# Reading a Binder Interface: An Acyl-CoA Thioester Hydrolase

The surface covered here is part strand, part helix. One target strand offers its backbone along an edge, with mostly nonpolar side chains and an acidic residue toward one end. A neighbouring helix adds an aromatic ring, and a further patch carries charged and polar groups. The target is an acyl-CoA thioester hydrolase from Bacillaceae, a type of enzyme that cleaves the thioester bond of acyl-CoA molecules. The binder is a 63-residue minibinder.

The structures are computed, and so are the binding effects: plausible, but predictions, not measurements.

Target sequence: MTTTHEIEVYVRFCETDAVGHVNNTSHFLYLEEARTKLFKILYPNRSSSLSFLIVSIQCDYVAQAYADETLKVASHVSKIGTKSFTISQILSNANTGKIIATASAVMVCYSHVEEKTVIIPPDLRMNLEEHLFAK

Starting binder sequence: QDDPDVIRVSIRVPWDDEGNPVKLRVSATRGGEEVGVATQSNITARQIPELMQRAARAALRNQ

Predicted structure:
Amino acid sequence: MTTTHEIEVYVRFCETDAVGHVNNTSHFLYLEEARTKLFKILYPNRSSSLSFLIVSIQCDYVAQAYADETLKVASHVSKIGTKSFTISQILSNANTGKIIATASAVMVCYSHVEEKTVIIPPDLRMNLEEHLFAK
Amino acid sequence: QDDPDVIRVSIRVPWDDEGNPVKLRVSATRGGEEVGVATQSNITARQIPELMQRAARAALRNQ
Repeated sequence: MTTTHEIEVYVRFCETDAVGHVNNTSHFLYLEEARTKLFKILYPNRSSSLSFLIVSIQCDYVAQAYADETLKVASHVSKIGTKSFTISQILSNANTGKIIATASAVMVCYSHVEEKTVIIPPDLRMNLEEHLFAK
Repeated sequence: QDDPDVIRVSIRVPWDDEGNPVKLRVSATRGGEEVGVATQSNITARQIPELMQRAARAALRNQ
């Protein structure tokens, strides 16, 4: 089953506030890293001609994370539209499973050659469907 | 029924018909109540990752 993609992220002290909590903005970086790595799997030949640009992102911060913890970002495709698709993500403690944050990001396909948004290419759509976990 | 300690950050980037971002709008709520908003216009697609971080930080300044 390949519907969910996971990465691990080690929390560094510089990513925490003075109290030792992970900054809320650092969560966006962890989520972005996970999406970037997933996109390399979904569309390995896209590096110069097609980009995935954010239309929206919603992130719920549920619990605190601390320096020296290892976190996990689990990502899957939750919706596929004509030009856009949605990645749903869970940031959790890799050791305990405690949920730290959840997120939903709507991405749109953008062609650098045509300089506009474009319909999801067929090969990308096939890979998105393989990662689709819709209820 | 939102958990009163849950902070939700929502970011919207509407795109025009030519494929350019129009603006970036960030809102933050705590327990369903808006605690911060930030908006930035005249942005480029290249700027979006950095702007999301800065706008989220600004919207959450007192949280």

On the target, the strand runs through Leu53, Ile54, Val55, Ser56, Ile57, Gln58, Cys59, Asp60 and Tyr61. Phe28 is the helix's aromatic ring, and Tyr110, Glu115, Lys116 and Thr117 belong to the polar patch. The binder's first strand, including Ile7, Val9, Ile11 and Val13, pairs with the target strand through backbone hydrogen bonds. Its helix adds side chains such as Met52, Ala56 and Leu60. The starting design is the first incumbent, the design each mutant must beat.

## 1. E18Q

Q: Binder Glu18 sits in a loop, only lightly touching target Glu115 and Lys116. What happens when the substitution E18Q removes its charge but keeps its approximate size?

A: Predicted binding is essentially unchanged, and the incumbent stays. The backbone of Gln18 now hydrogen-bonds to target Tyr110, while binder Ile11 loses its contact with Ile57. Glu18 had one acidic and one basic neighbour, so losing its charge may bring little net effect.

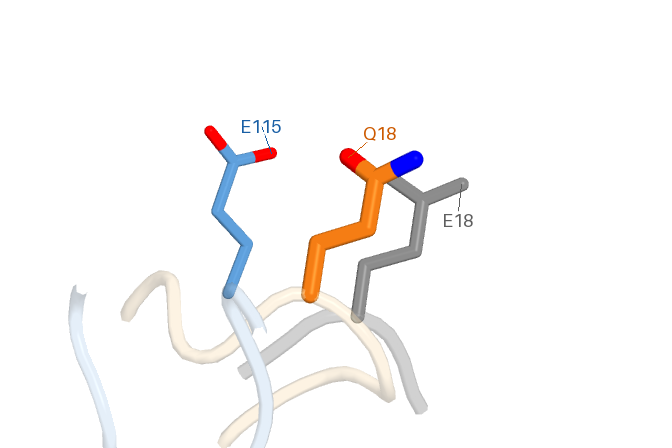
Close-up of E18Q near target Glu115, with the old side chain in gray, the new one in orange and the target in blue. In every panel, a dashed line is a polar contact in that particular model; the text goes by what most predictions agree on, which may be fewer bonds.

## 2. L60H

Q: Binder Leu60, on the helix, rests against target Asn24. How does the mutant L60H fare, with a polar ring replacing a nonpolar side chain?

A: The mutant is less likely to bind, by the model, so Leu60 is kept. His60 has no reliably modelled position, and its contacts cannot be read. One possible reason is that the nonpolar side chain suits this site better than a polar ring.

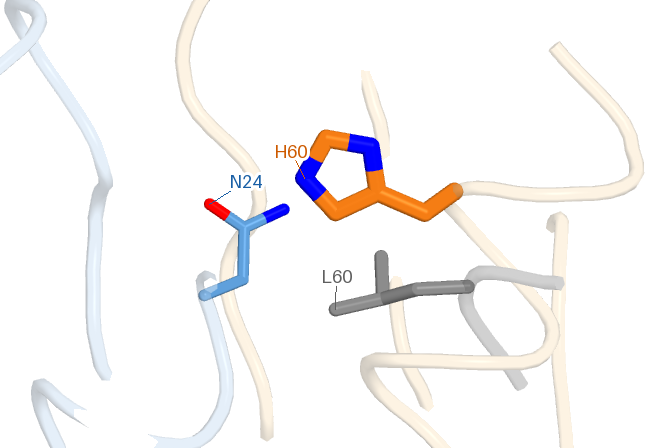
Close-up of L60H, laid onto the earlier design's pose, with target Asn24.

## 3. W15Y + G19D

Q: Two loop residues change together. Binder Trp15 lies against target Leu53 and Val108, while Gly19, which has no side chain, only grazes Tyr110, Lys116 and Thr117. What does W15Y + G19D do?

A: The modelled interface improves, and both substitutions carry forward in the new incumbent. Tyr15 contacts Leu53 and Val55, and its side chain hydrogen-bonds to the backbone of Ile54. Asp19 reaches Lys116 and Thr117, with a hydrogen bond to Thr117. Elsewhere, binder Val6 gains contact with Val62. An acidic side chain plausibly suits the neighbourhood of a lysine, but the pair was tested together, so neither change can claim the gain.

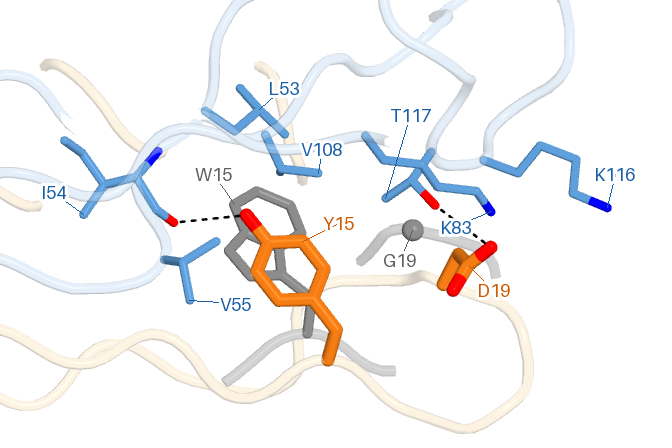
Close-up of W15Y + G19D with target Leu53, Ile54, Val55, Lys83, Val108, Lys116 and Thr117.

## 4. R8L

Q: Binder Arg8, on the first strand, touches target Gln58 and forms a salt bridge with Asp60. What follows from R8L, which swaps the positive charge for a nonpolar side chain?

A: The substitution is predicted to be severely damaging, and Arg8 remains in the incumbent. The model gives Leu8 no dependable placement, so no new contacts can be described. The likely reason is that leucine cannot answer the charge of Asp60.

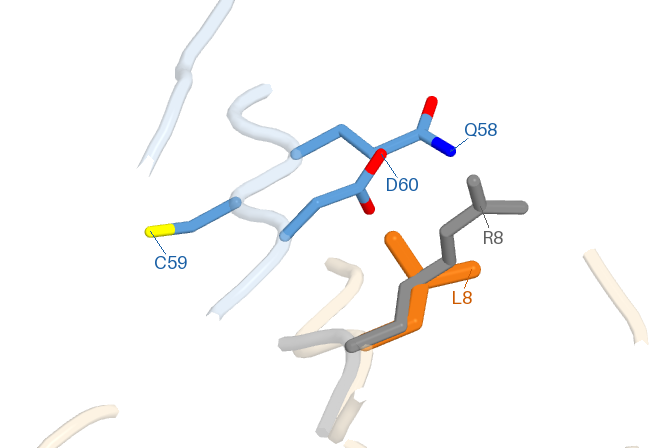
Close-up of R8L with target Gln58, Cys59 and Asp60.

## 5. R46M

Q: Binder Arg46, on the helix, rests against target His112. Does R46M, which replaces a charged side chain with a nonpolar one, help or hurt?

A: It is a poorer predicted binder than the incumbent, which keeps Arg46. Yet Met46 still rests against His112, so the contacts do not explain the decline.

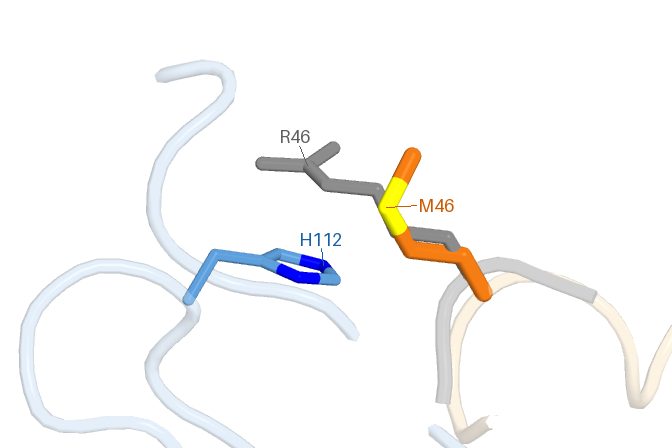
Close-up of R46M with target His112.

## 6. I11T

Q: Binder Ile11 sits mid-strand, its side chain against target Phe28 and Ile57 and its backbone hydrogen-bonded to that of Ile57. What changes with I11T, which puts a smaller, more polar side chain there?

A: The modelled interface deteriorates, and the incumbent retains Ile11. Thr11 keeps the backbone pairing but loses the side-chain contacts with Phe28 and Ile57. Binder Ile7 also loses contact with Tyr61, and Tyr15 with Val55. Threonine's polarity probably fits this nonpolar pocket poorly.

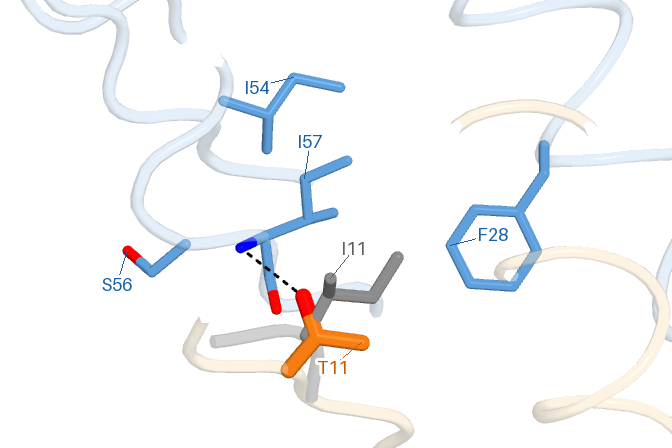
Close-up of I11T with target Phe28, Ile54, Ser56 and Ile57.

## 7. A56V

Q: Binder Ala56, on the helix, lies against target Phe28. What does the slightly larger nonpolar side chain of A56V do?

A: Predicted binding is stronger, and A56V joins the incumbent. Val56 still meets Phe28. Away from the site, Asp19 gains a salt bridge with target Lys83, while Arg57 gives up its contact with Thr25. The extra nonpolar bulk against an aromatic ring may account for the gain.

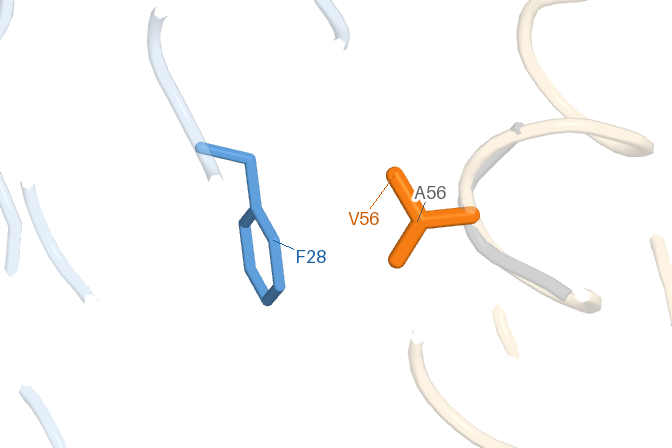
Close-up of A56V with target Phe28.

## 8. I11V

Q: Position 11 is tested again, with Ile11 still against target Phe28 and Ile57 and paired through its backbone with Ile57. What does I11V do, trimming the side chain while keeping it nonpolar?

A: The substitution is predicted to be advantageous, and Val11 enters the incumbent. It keeps every contact Ile11 made. Elsewhere, Tyr15 and Ala45 gain contact with Leu53, and the side chain of Asn20 hydrogen-bonds to the backbone of Glu115. Valine preserves the nonpolar character of the site, though its own contacts do not show why it should surpass isoleucine.

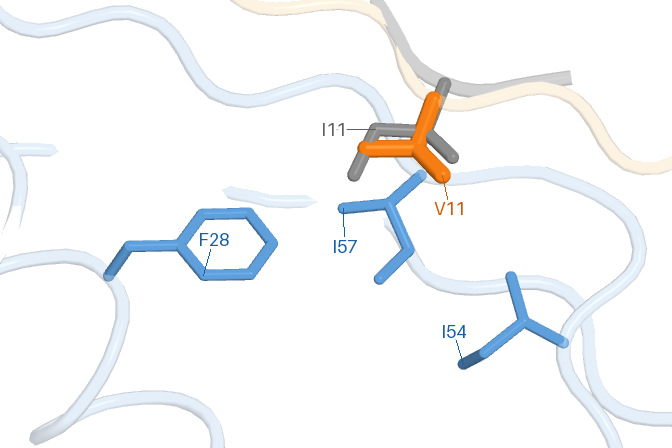
Close-up of I11V with target Phe28, Ile54 and Ile57.

## 9. R8A + R57Y

Q: Binder Arg8 again touches target Gln58 and bridges to Asp60, while Arg57, on the helix, rests against Thr25. What happens when R8A + R57Y removes both positive charges?

A: By the model, this mutant is far less likely to bind, and both arginines stay. Neither new side chain has a trustworthy modelled position. Alanine cannot replace the charge facing Asp60, which may explain much of the harm, but the contribution of R57Y remains unknown.

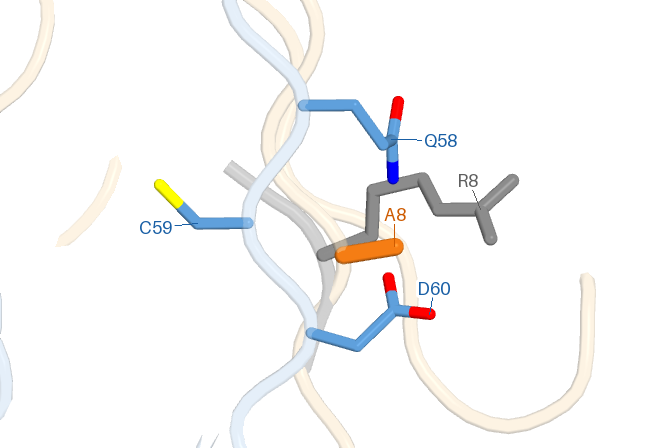
Close-up of R8A with target Gln58, Cys59 and Asp60.

## 10. R12I

Q: Binder Arg12, on the first strand, makes only slight contact with target Val55 and Ser56. Does R12I, a change from charged to nonpolar, matter?

A: The substitution is predicted to be tolerated, with no clear gain, so the incumbent keeps Arg12. Ile12 makes the same slight contacts. Farther off, Tyr15 loses Val108, and Asn20 loses its hydrogen bonds to Tyr110 and to the backbone of Glu115. A side chain that touches so little probably has little influence here.

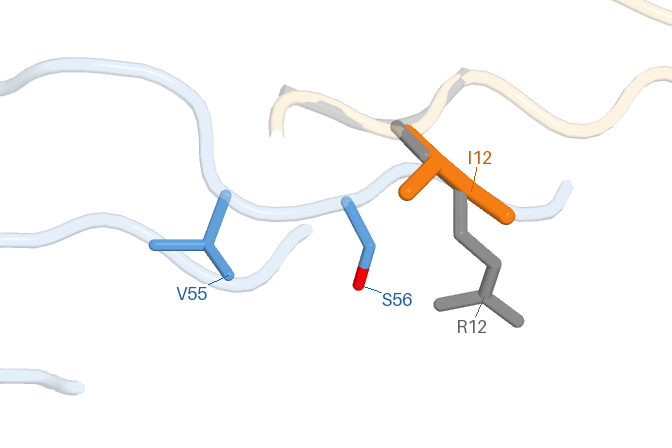
Close-up of R12I with target Val55 and Ser56.

## 11. R8H

Q: Binder Arg8, with its Gln58 contact and Asp60 salt bridge, now faces a polar replacement. How does R8H compare?

A: Mutant and incumbent come out about level in predicted binding, and Arg8 stays. His8 lies against Asp60 and hydrogen-bonds to it, while binder Ser10 gains a hydrogen bond to Gln58. Tyr15 loses Leu53, and Asn20 loses its bonds to Tyr110 and the Glu115 backbone. Histidine's polarity, which lets it keep a bond to Asp60, likely makes it a workable substitute.

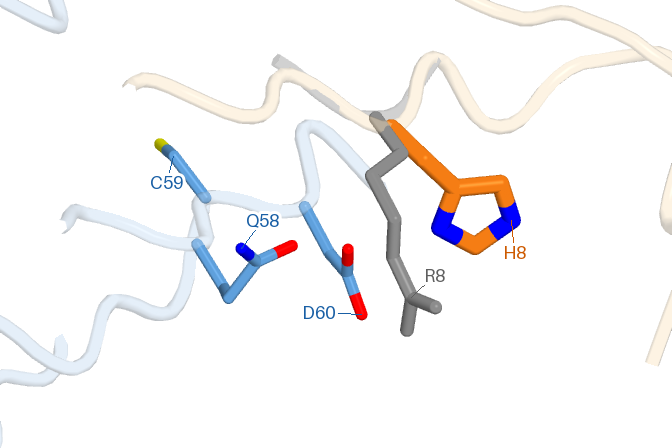
Close-up of R8H with target Gln58, Cys59 and Asp60.

## 12. R12M + D19E

Q: Binder Arg12 still only skims target Val55 and Ser56. Asp19 does more: it bridges to Lys83, contacts Lys116 and Thr117, and hydrogen-bonds to Thr117. What does R12M + D19E do, given that glutamate keeps the acid but is longer?

A: The modelled interface deteriorates sharply, and the incumbent is unchanged. Neither Met12 nor Glu19 can be placed with confidence. The added length of glutamate may disturb a well-connected site, but the two substitutions are not separated, so this is only a possibility.

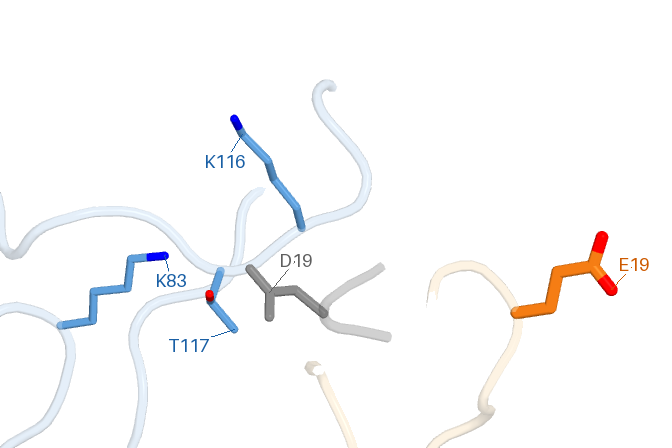
Close-up of D19E, laid onto the earlier design's pose, with target Lys83, Lys116 and Thr117.

## 13. V11S + M52W

Q: Binder Val11 lies against target Phe28 and Ile57 and pairs with the Ile57 backbone. Met52, on the helix, contacts Phe28, Ile54 and Ile57. What does V11S + M52W do, making one site small and polar and the other large and aromatic?

A: This is a much poorer predicted binder, so Val11 and Met52 remain. Ser11 keeps only the backbone pairing, whereas Trp52 touches the same three residues as Met52. Val13 loses Ile54, and Tyr15 loses both Leu53 and its bond to the Ile54 backbone. Serine's polarity is a plausible cause at a nonpolar site, but Trp52 may share the blame.

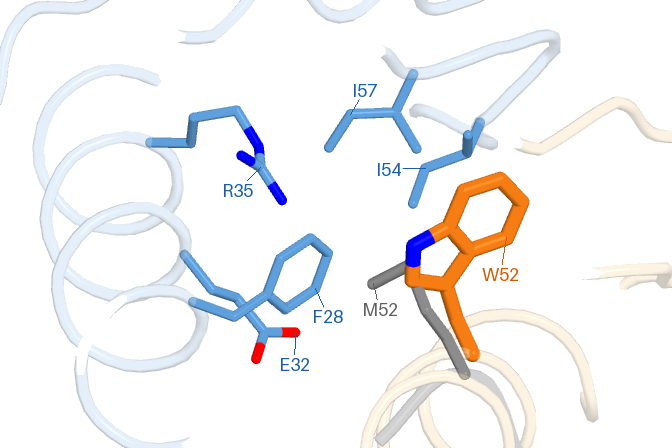
Close-up of M52W with target Phe28, Glu32, Arg35, Ile54 and Ile57.

## 14. P21A

Q: Binder Pro21, in the loop, makes only a light contact with target Tyr110. What does P21A do, substituting a smaller side chain?

A: Predicted binding is much weaker, and Pro21 is retained. Ala21 has no lasting contact with the target. Tyr15 shifts toward Tyr110, losing Val55, Val108 and its bond to the Ile54 backbone, while Val13 gains Val55 and Gln53 gains Phe28. These mixed changes do not fully explain so large a drop.

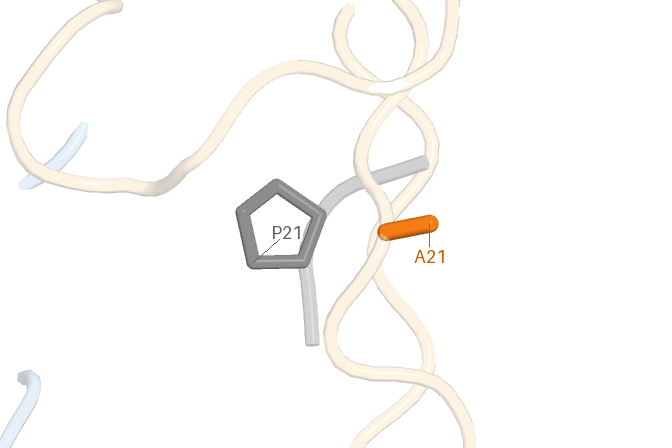
Close-up of P21A, with the old binder laid onto the new pose and no target residue close enough to be drawn.

## 15. R46M

Q: The R46M substitution returns, now in an incumbent that also carries A56V and I11V. Binder Arg46 again rests against target His112. Is the result the same as before?

A: This time the substitution is predicted to be neutral, and Arg46 stays. Met46 touches His112 only lightly. Arg12 gains contact with Ser56, while Asn20 loses its bond to the Glu115 backbone. The contacts do not settle why the earlier mutant fared worse; the changed background or uncertainty in the predictions could be responsible.

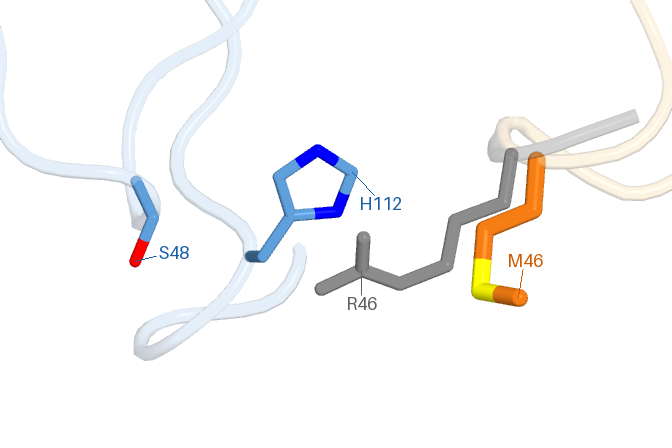
Close-up of R46M with target Ser48 and His112.

## 16. R46E

Q: Binder Arg46 still rests against target His112. What if R46E reverses its charge?

A: The model sees no meaningful difference in binding, so the incumbent keeps Arg46. Glu46 has no lasting target contact. Tyr15 gains Ile54 but loses Val108; Asp19 gains a bond to the Thr117 backbone but loses its Lys83 salt bridge; Asn20 loses its bond to Tyr110. The His112 contact probably contributes little in this background.

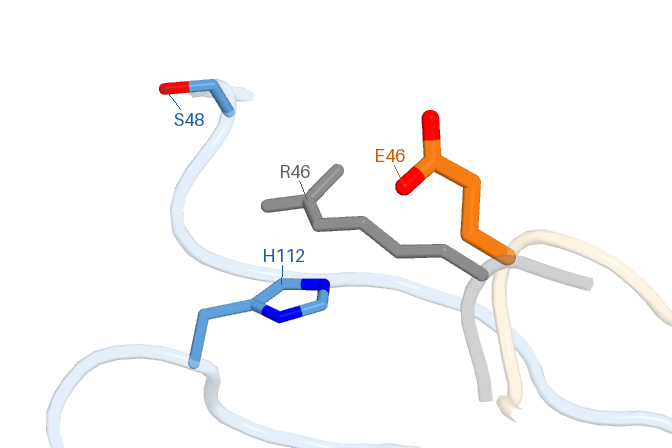
Close-up of R46E with target Ser48 and His112.

## The final incumbent

The overall best design carries W15Y, G19D, A56V and I11V. It is a far better predicted binder than the starting design, and its interface is modelled with confidence.

Final binder sequence: QDDPDVIRVSVRVPYDDEDNPVKLRVSATRGGEEVGVATQSNITARQIPELMQRAVRAALRNQ

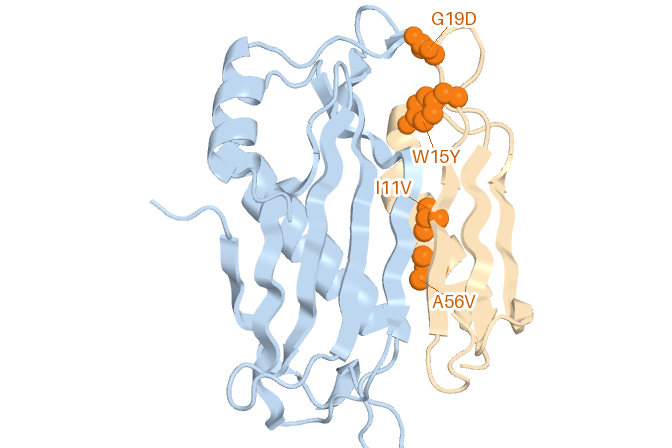
The whole final complex, with the target in pale blue, the binder in pale orange and the side chains that differ from the start shown as orange spheres.

## What this target wants from a binder

The predictions favor a binder strand that pairs with the target strand and presents nonpolar side chains to its nonpolar stretch. Position 11 is the clearest case: valine is favored over isoleucine, and threonine is disfavored. Serine points the same way, though it was tested alongside M52W. On the helix, valine at position 56 is favored over alanine against Phe28, and leucine at 60 over histidine.

Position 8 needs a side chain that can engage Asp60. Arginine and histidine are predicted to serve about equally well, while leucine is strongly disfavored; alanine also fared badly, though only in combination with R57Y.

In the loop, Tyr15 and Asp19 are favored as a pair, linking the nonpolar strand to the polar patch around Lys116 and Thr117. Their separate contributions are unknown, as is the effect of glutamate at 19 by itself. Pro21 is best left alone, even though its contacts do not show why.

Positions 12 and 46 look more permissive. Isoleucine is tolerated at 12, and glutamate at 46, but methionine at 46 gave mixed results. The main things to avoid are polar side chains at the nonpolar core and the loss of a partner for Asp60.